Side chain choices for a minibinder against a bacterial DUF3168 protein

A tryptophan stands out on the beta sheet of this target, a bacterial DUF3168 domain-containing protein, on a face it shares with small side chains, other aromatics and several glutamates. The binder is a 73-residue miniprotein that meets this face mainly through a loop and its first helix. Every structure and every shift in binding described here is a computational prediction, and none has been measured.

Target sequence: MKRIPLNALQKALLTYISTNENVPIYDYVPDTAKPPFMTIGAFTCKEAGTKYEDMVEVTVQLNIWSTYKGKFEINSIANRVIVLLQTKQINLSADAFAAIRQQVDFFEAYPEEETGYNGVISLVILIQNLQRSEN

Starting binder: MSRRIELEVVLKDGSRVLLIGNNIYYEDRRGRLYYLAPVTSPKNKRAELLALARFLDRIGVDVSEALRRLRRV

The predicted pose of the binder on its target:
């Protein structure tokens, strides 16, 4: 039976980013939160394994929310987060997964009406399931 | 549908993402509706849906195929 790494990945991303970045990251934004903050958005999955390797390629939408007038704040946050994501592959070993490849695909910032900017970092991660049925 | 659609964004492939209350739905080209998730930022839910739509269009993923293989997008 094939395991899906999404909960493990979300937990690991939240932990890694929150430990290394002062701008908060949420999987659900509390009513009291104020920009700047980040959210983990959509995951999309694509089967990437072979007959003998159980792998999934996950594309992760990471959002940055900024009310600063202009792009300086959002570009600064994005730069720091992209560096974090390119410095170290996410550790998924606690859930018996391994990140085989990890790369930031793109970052774009979009103006939001009166509220500032939304930035999207697309992270692509190839994940192998290391847990096999008991042999 | 018992609830009013607050925002509808048509993707490049003709499918749609929908905001109904604080919930996000996907409608494929054949009109099948899938529940995806609640919004993560209720105060910014319209911007969140637009960000999702832009993301899906940019990566070009067929969401209906993903839903058949996985329970979540």
């Amino acid at each position: 039976m094939k395991r899906i790494p999404l909960n493990a990945l979300q937990k690991a991303l939240l932990t890694y980013i929150s430990t290394n970045e002062n701008v908060p990251i949420y999987d659900y934004v509390p009513d009291t939160a104020k920009p700047p903050f980040m959210t983990i958005g959509a995951f999309t999955c694509k089967e990437a394994g072979t007959k003998y390797e159980d792998m999934v390629e996950v594309t992760v939408q990471l959002n940055i929310w900024s009310t600063y007038k202009g792009k300086f704040e959002i570009n600064s946050i994005a730069n720091r987060v992209i560096v974090l994501l390119q410095t170290k592959q996410i550790n998924l070993s606690a859930d018996a997964f391994a990140a085989i490849r990890q790369q930031v695909d793109f970052f774009e910032a979009y103006p939001e009406e009166e509220t500032g900017y939304n930035g999207v970092i697309s992270l692509v991660i190839l994940i192998q399931n290391l847990q096999r049925s008991e042999n | 549908m018992s609830r009013r659609i607050e925002l509808e964004v048509v993707l490049k492939d003709g499918s749609r993402v929908l905001l109904i209350g604080n919930n996000i739905y996907y409608e494929d080209r054949r009109g099948r509706l899938y529940y995806l998730a609640p919004v993560t930022s209720p105060k910014n839910k319209r911007a969140e849906l637009l960000a999702l739509a832009r993301f899906l269009d940019r990566i070009g993923v067929d969401v209906s195929e993903a839903l058949r293989r996985l329970r979540r997008v």

Each mutant is built on the current lead, initially the starting binder, and compared with it. All changes are in the binder.

F55N replaces a first-helix phenylalanine that rests against target Ala42, Thr59, Val60, Gln61 and Val120. The mutant ranks far worse and is dropped. It cannot be placed reliably on the target, so there are no new contacts to read, but a small amide probably cannot cover the patch of sheet that the ring covers.

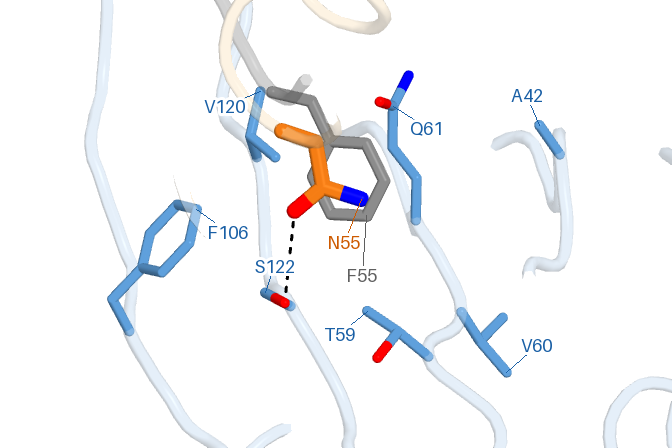
F55N near target Ala42, Thr59, Gln61 and Val120, with the old side chain gray, the new one orange and target residues blue. Dashes in these pictures mark polar contacts in a single prediction; the text follows the consensus of the predictions, so the two can differ.

R69V removes a second-helix arginine that forms a salt bridge with target Glu47. Predicted affinity is higher, and this becomes the current lead. Val69 only grazes target Cys45 and Glu47, while binder Val73 gains contact with target Ile4. A compact side chain may let this helix settle in a way that outweighs the lost charge pair.

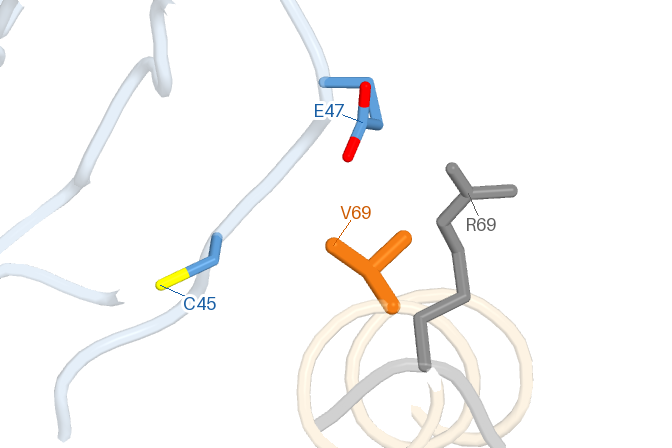
R69V beside target Cys45 and Glu47.

L50R/R68A changes a residue in each helix, neither in steady contact with the target. It ranks better, and both changes are carried forward. Arg50 forms a salt bridge with target Glu112, while Ala68 stays out of contact. The new charge pair is the likelier cause, although neither change is tested alone.

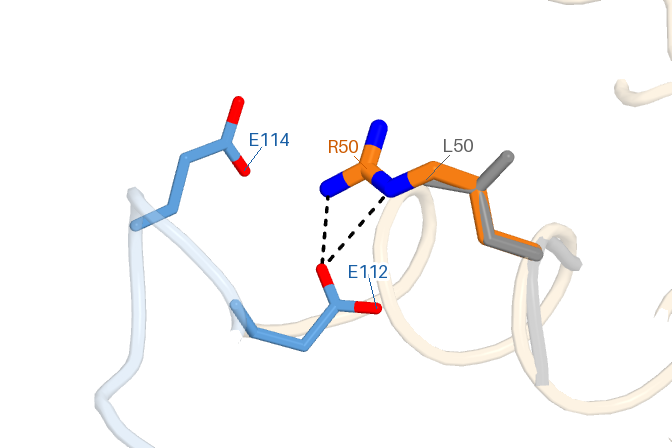
L50R with target Glu112 and Glu114.

S41N/F55Q alters a loop serine touching target Val29, along with the phenylalanine on the sheet. Predicted binding is greatly reduced, so the lead stands. The binder shifts, with Asn41 adding target Phe37 and Trp65 to its contacts and Gln55 hydrogen bonding to target Ser122 and the Val60 backbone. These bonds seem a poor trade for an aromatic ring, though the loop change may also cost something.

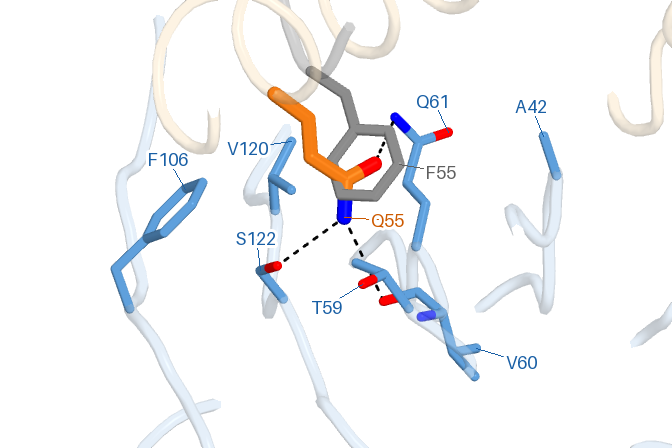
F55Q among target Val60, Gln61, Phe106, Val120 and Ser122.

R50V/R54D replaces both arginines that pair with target Glu112. Binder Arg54 also lies against target Tyr110 and hydrogen bonds to target Asn118. The mutant ranks far lower, and no dependable bound arrangement emerges. Removing both positive charges and putting an aspartate near a glutamate plausibly turns attraction into repulsion.

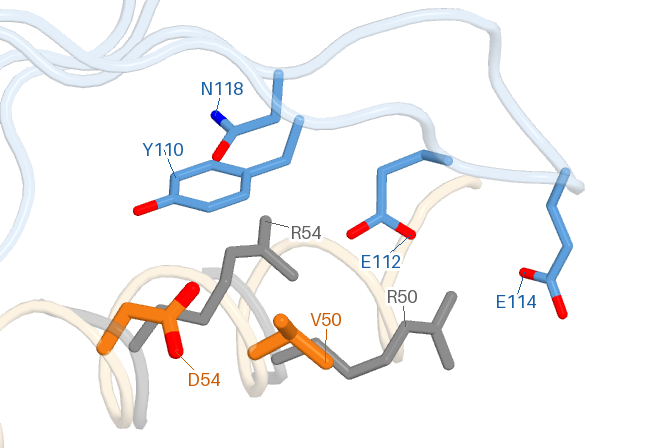
R50V/R54D laid onto the lead's pose, with target Tyr110, Glu112, Glu114 and Asn118.

N44W/V73E changes a loop asparagine touching target Thr115 and the terminal valine, which has no steady contact in this lead. Predicted binding is essentially unchanged, and neither change is kept. Trp44 reaches target Pro35, Trp65, Glu114 and Thr115, while Glu73 stays free. The binder shifts and its Arg54 loses the bonds to target Glu112 and Asn118, so gains and losses may cancel.

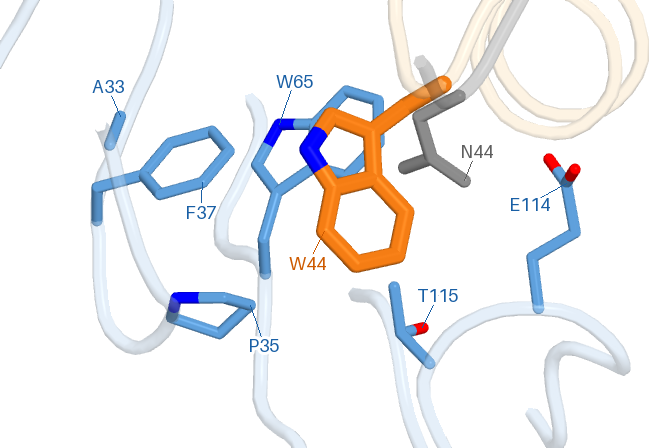
N44W with target Pro35, Trp65, Glu114 and Thr115.

R46H/V61N swaps an arginine lying against target Glu114 and a valine against target Thr44. This one is predicted to bind worse. His46 hardly reaches the glutamate, and Asn61 hydrogen bonds to the threonine. Less positive charge near an acidic loop could be responsible, as could the loss of the valine's nonpolar surface.

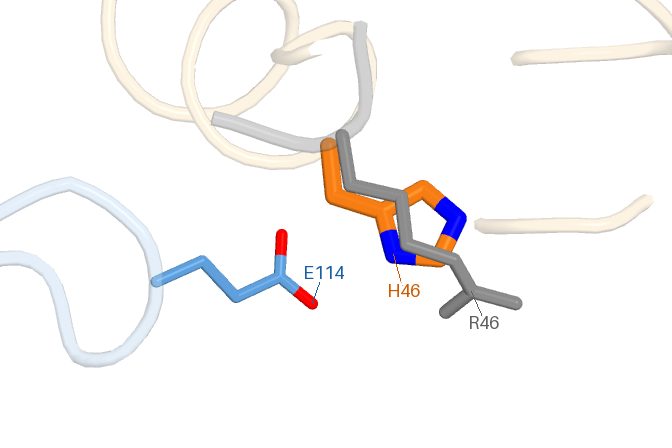
R46H beside target Glu114.

R50A/F55Y changes an arginine paired with target Glu112 and the ring over target Ala42, Thr59, Val60 and Gln61. It ranks lower than the current lead. Ala50 has no lasting contact, while Tyr55 hydrogen bonds to target Ser122 and the Val60 backbone but leaves target Ala42 and Thr59. The missing salt bridge may explain the drop, so tyrosine itself is hard to judge.

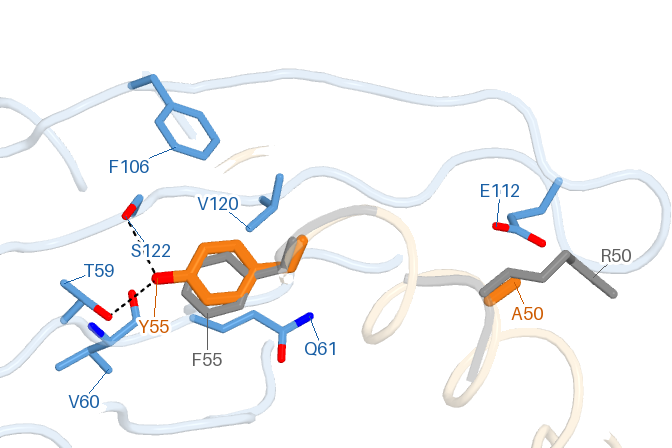
R50A/F55Y with target Val60, Gln61, Glu112 and Ser122.

F55L puts leucine in place of that same ring on the sheet. Predicted affinity is far lower. Leu55 touches only target Gln61 and Phe106, and binder Ile59 loses its contact with the latter. Since this change comes alone, it suggests that the position needs the size or flatness of a ring as well as hydrophobicity.

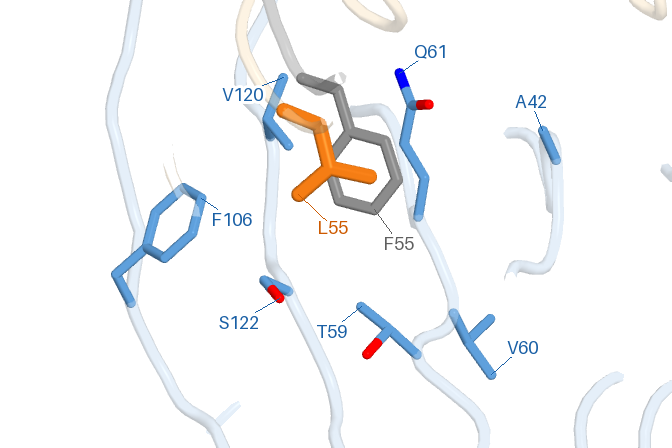
F55L among target Ala42, Thr59, Val60, Gln61 and Phe106.

F55L/V73K combines that replacement with a lysine at the unengaged terminal valine. It too ranks far worse. Leu55 makes the same limited contacts, and Lys73 only brushes target Met1, apparently too little to make up for the ring.

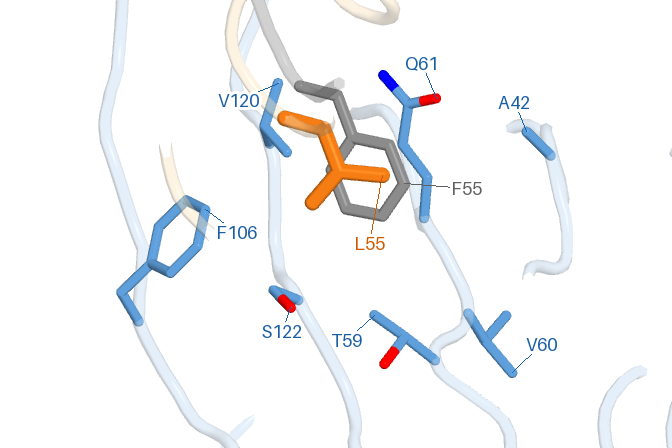
F55L in the F55L/V73K mutant, with target Ala42, Gln61, Phe106 and Val120.

E48I/R54Y replaces a glutamate at the edge of target Trp65 and the arginine that meets target Tyr110, Glu112 and Asn118. The mutant is predicted to bind much worse. Ile48 remains marginal, and Tyr54 hydrogen bonds to target Glu108 while touching target Tyr110 and Val120. The binder moves, and its Lys43 lets go of target Asp31. Losing a positive charge over this acidic stretch is a likely cause, though it is not isolated.

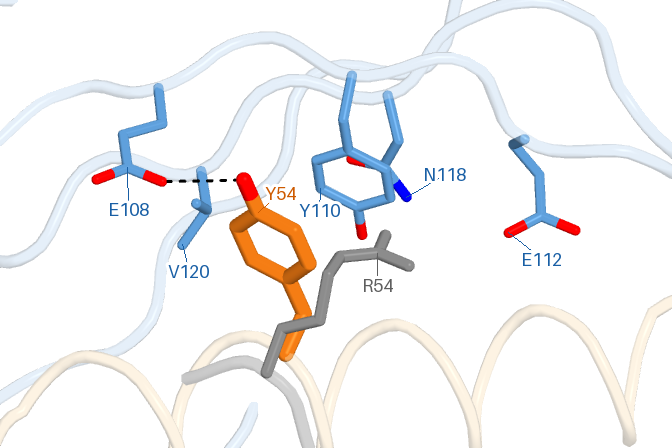
R54Y with target Glu108, Tyr110, Glu112, Asn118 and Val120.

N44F/R50E changes the asparagine next to target Thr115 and an arginine paired with target Glu112. Predicted binding is sharply reduced. Phe44 adds contact with target Phe37, but Glu50 now sits close to the negative charge of target Glu112. Repulsion is the simplest reading, especially as a large aromatic at binder position 44 is tolerated in N44W/V73E.

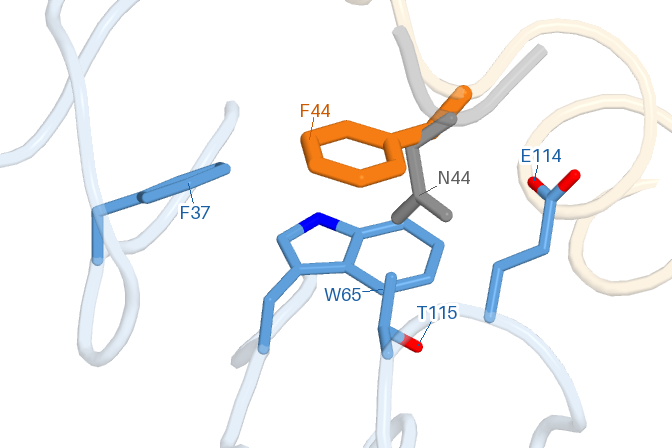
N44F with target Phe37, Trp65, Glu114 and Thr115.

L52T/F55W changes a leucine that skims target Ala42 and Gln61, plus the phenylalanine one helical turn away on the sheet. It ranks higher and becomes the current lead. Thr52 hydrogen bonds to target Gln61. Trp55 keeps the old ring's contacts, extends to target Phe43, Thr44 and Val120, and hydrogen bonds to target Ser122. Binder Leu36 and Ala37 also close onto target Ala42, although binder Arg54 gives up target Glu112 and Asn118. An indole offers both a broad face and a hydrogen bond donor, which probably suits this partly polar patch, but the credit belongs to the pair.

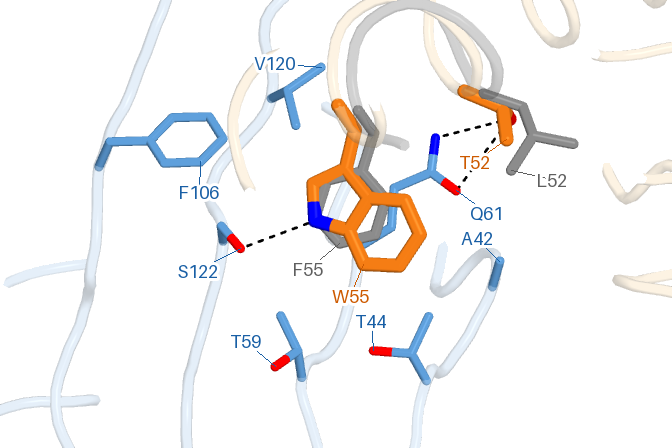
L52T/F55W with target Ala42, Thr44, Gln61, Val120 and Ser122.

T52Y/L56G replaces the threonine bonded to target Gln61 and a leucine in faint contact with target Thr44. Against the new lead, it ranks far lower. Tyr52 rests on target Ala42 without the hydrogen bond, binder Leu36 and Ala37 lose that alanine, and Gly56 has no steady partner. The tyrosine may crowd out the binder's strand, and glycine may loosen the helix.

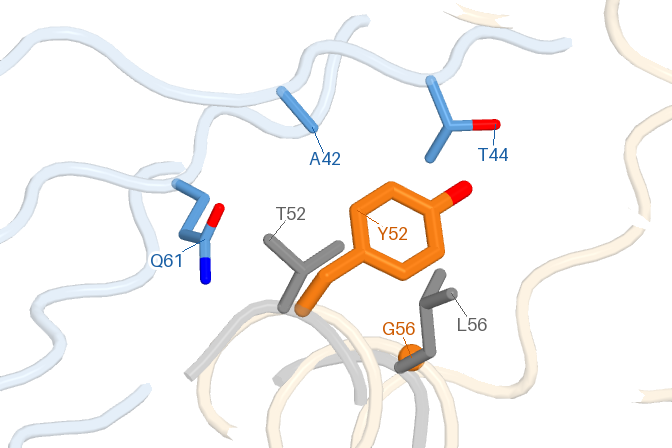
T52Y/L56G with target Ala42, Thr44 and Gln61.

K43R/E48M alters a lysine that lies along target Asp31 and bonds to its backbone, and the glutamate now resting on target Trp65. Predicted affinity is lower. Arg43 keeps the hydrogen bond but not the close packing, Met48 still touches the tryptophan, and binder Ser41 loses contact with it. A looser loop fit is possible, but these small differences do not clearly explain the result.

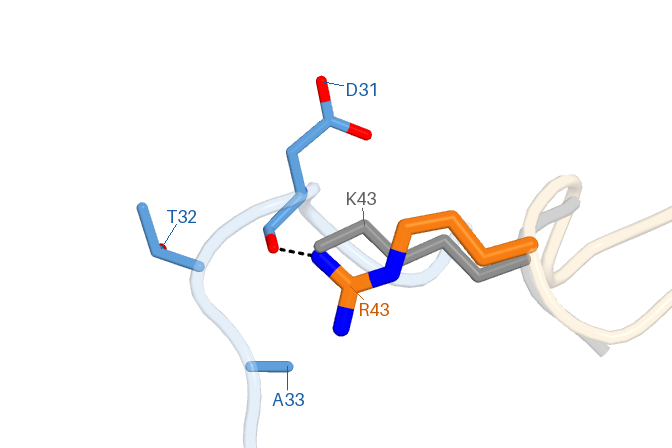
K43R beside target Asp31, Thr32 and Ala33.

E48D/V61F shortens the glutamate on target Trp65 and enlarges a valine just within reach of target Lys46. The mutant ranks far worse, with no trustworthy placement on the target. Aspartate is a poorer helix former and phenylalanine may be too bulky, but there are no contacts to support either idea.

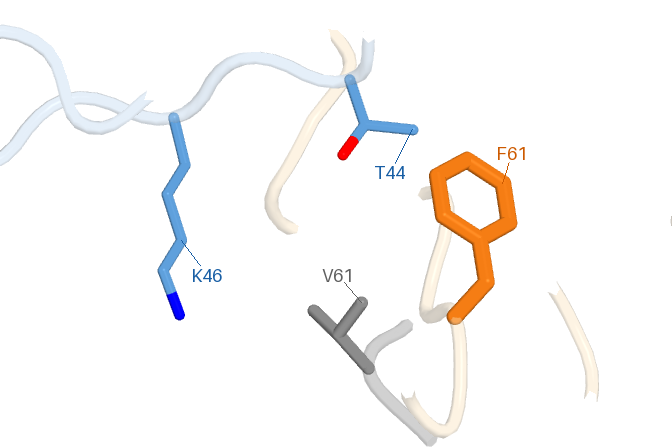
V61F laid onto the lead's pose, with target Thr44 and Lys46.

A51S/W55F changes an alanine lightly touching target Gln61, Asn63, Tyr110 and Val120, and returns the sheet-covering tryptophan to phenylalanine. It is predicted to bind worse. Ser51 hydrogen bonds to target Gln61, Asn63 and Asn118, while Phe55 loses target Phe43, Thr44 and the bond to Ser122. This fits a preference for tryptophan, though burying a serine hydroxyl may carry its own cost.

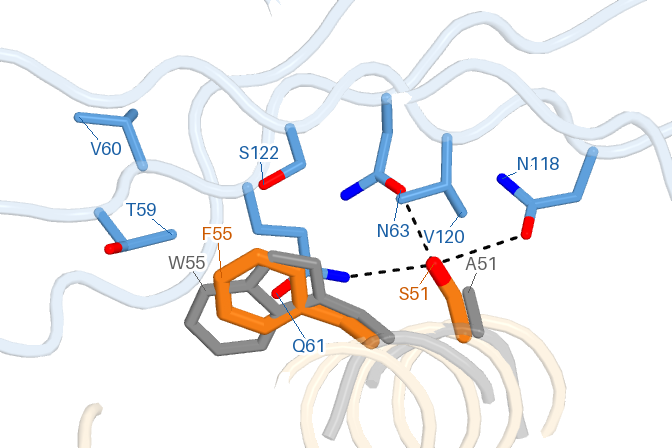
A51S/W55F with target Gln61, Asn63, Asn118 and Ser122.

E48V/R50N replaces the glutamate against target Trp65 and the arginine that now bridges target Glu112 and Glu114. Predicted binding is greatly reduced, and the lead stays. The modelled complex is too uncertain to interpret. Lost charge pairing is a reasonable suspect, and both new residues also suit a helix less well.

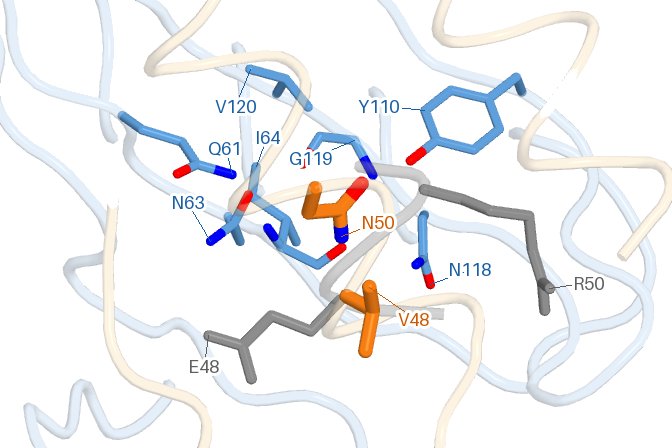
E48V/R50N laid onto the lead's pose, with target Gln61, Asn63, Tyr110 and Asn118.

The best design overall is the L52T/F55W mutant, which carries L50R/L52T/F55W/R68A/R69V relative to the start. It ranks far better than the starting binder, and its interface is predicted with confidence.

Final binder: MSRRIELEVVLKDGSRVLLIGNNIYYEDRRGRLYYLAPVTSPKNKRAELRATARWLDRIGVDVSEALAVLRRV

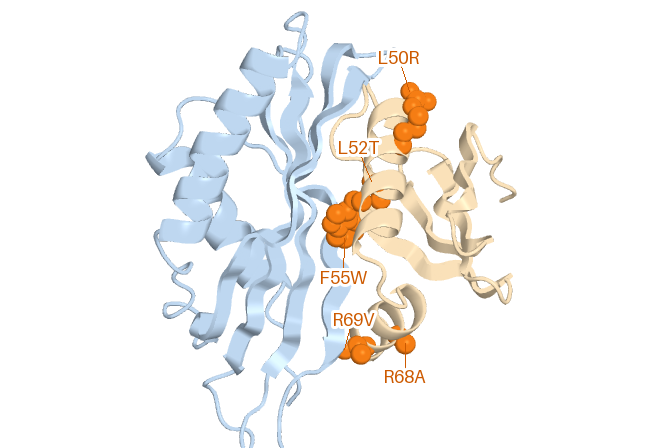
The final complex, with the target pale blue, the binder pale orange and side chains that differ from the start as orange spheres.

The predictions favor a large aromatic at binder position 55, ideally tryptophan spanning the target sheet from Ala42 to Ser122, together with a threonine at binder position 52 that bonds to target Gln61. They also favor positive charge along the same helix, where Arg50 pairs with target Glu112 and Glu114, and binder Arg54 and Arg58 pair with target Glu108, though position 58 is never varied. On one flank, the binder loop from Thr40 to Lys43 holds target Asp27 to Asp31, and binder Glu48 rests on target Trp65. On the other, a compact valine at binder position 69 is preferred to arginine near target Cys45.

The things to avoid, going by these predictions, are a nonaromatic residue at binder position 55, neutral or acidic residues at 50 and 54, and bulk at 52 combined with glycine at 56. Added hydrogen bonds do not rescue the mutants here that give up ring coverage of the sheet.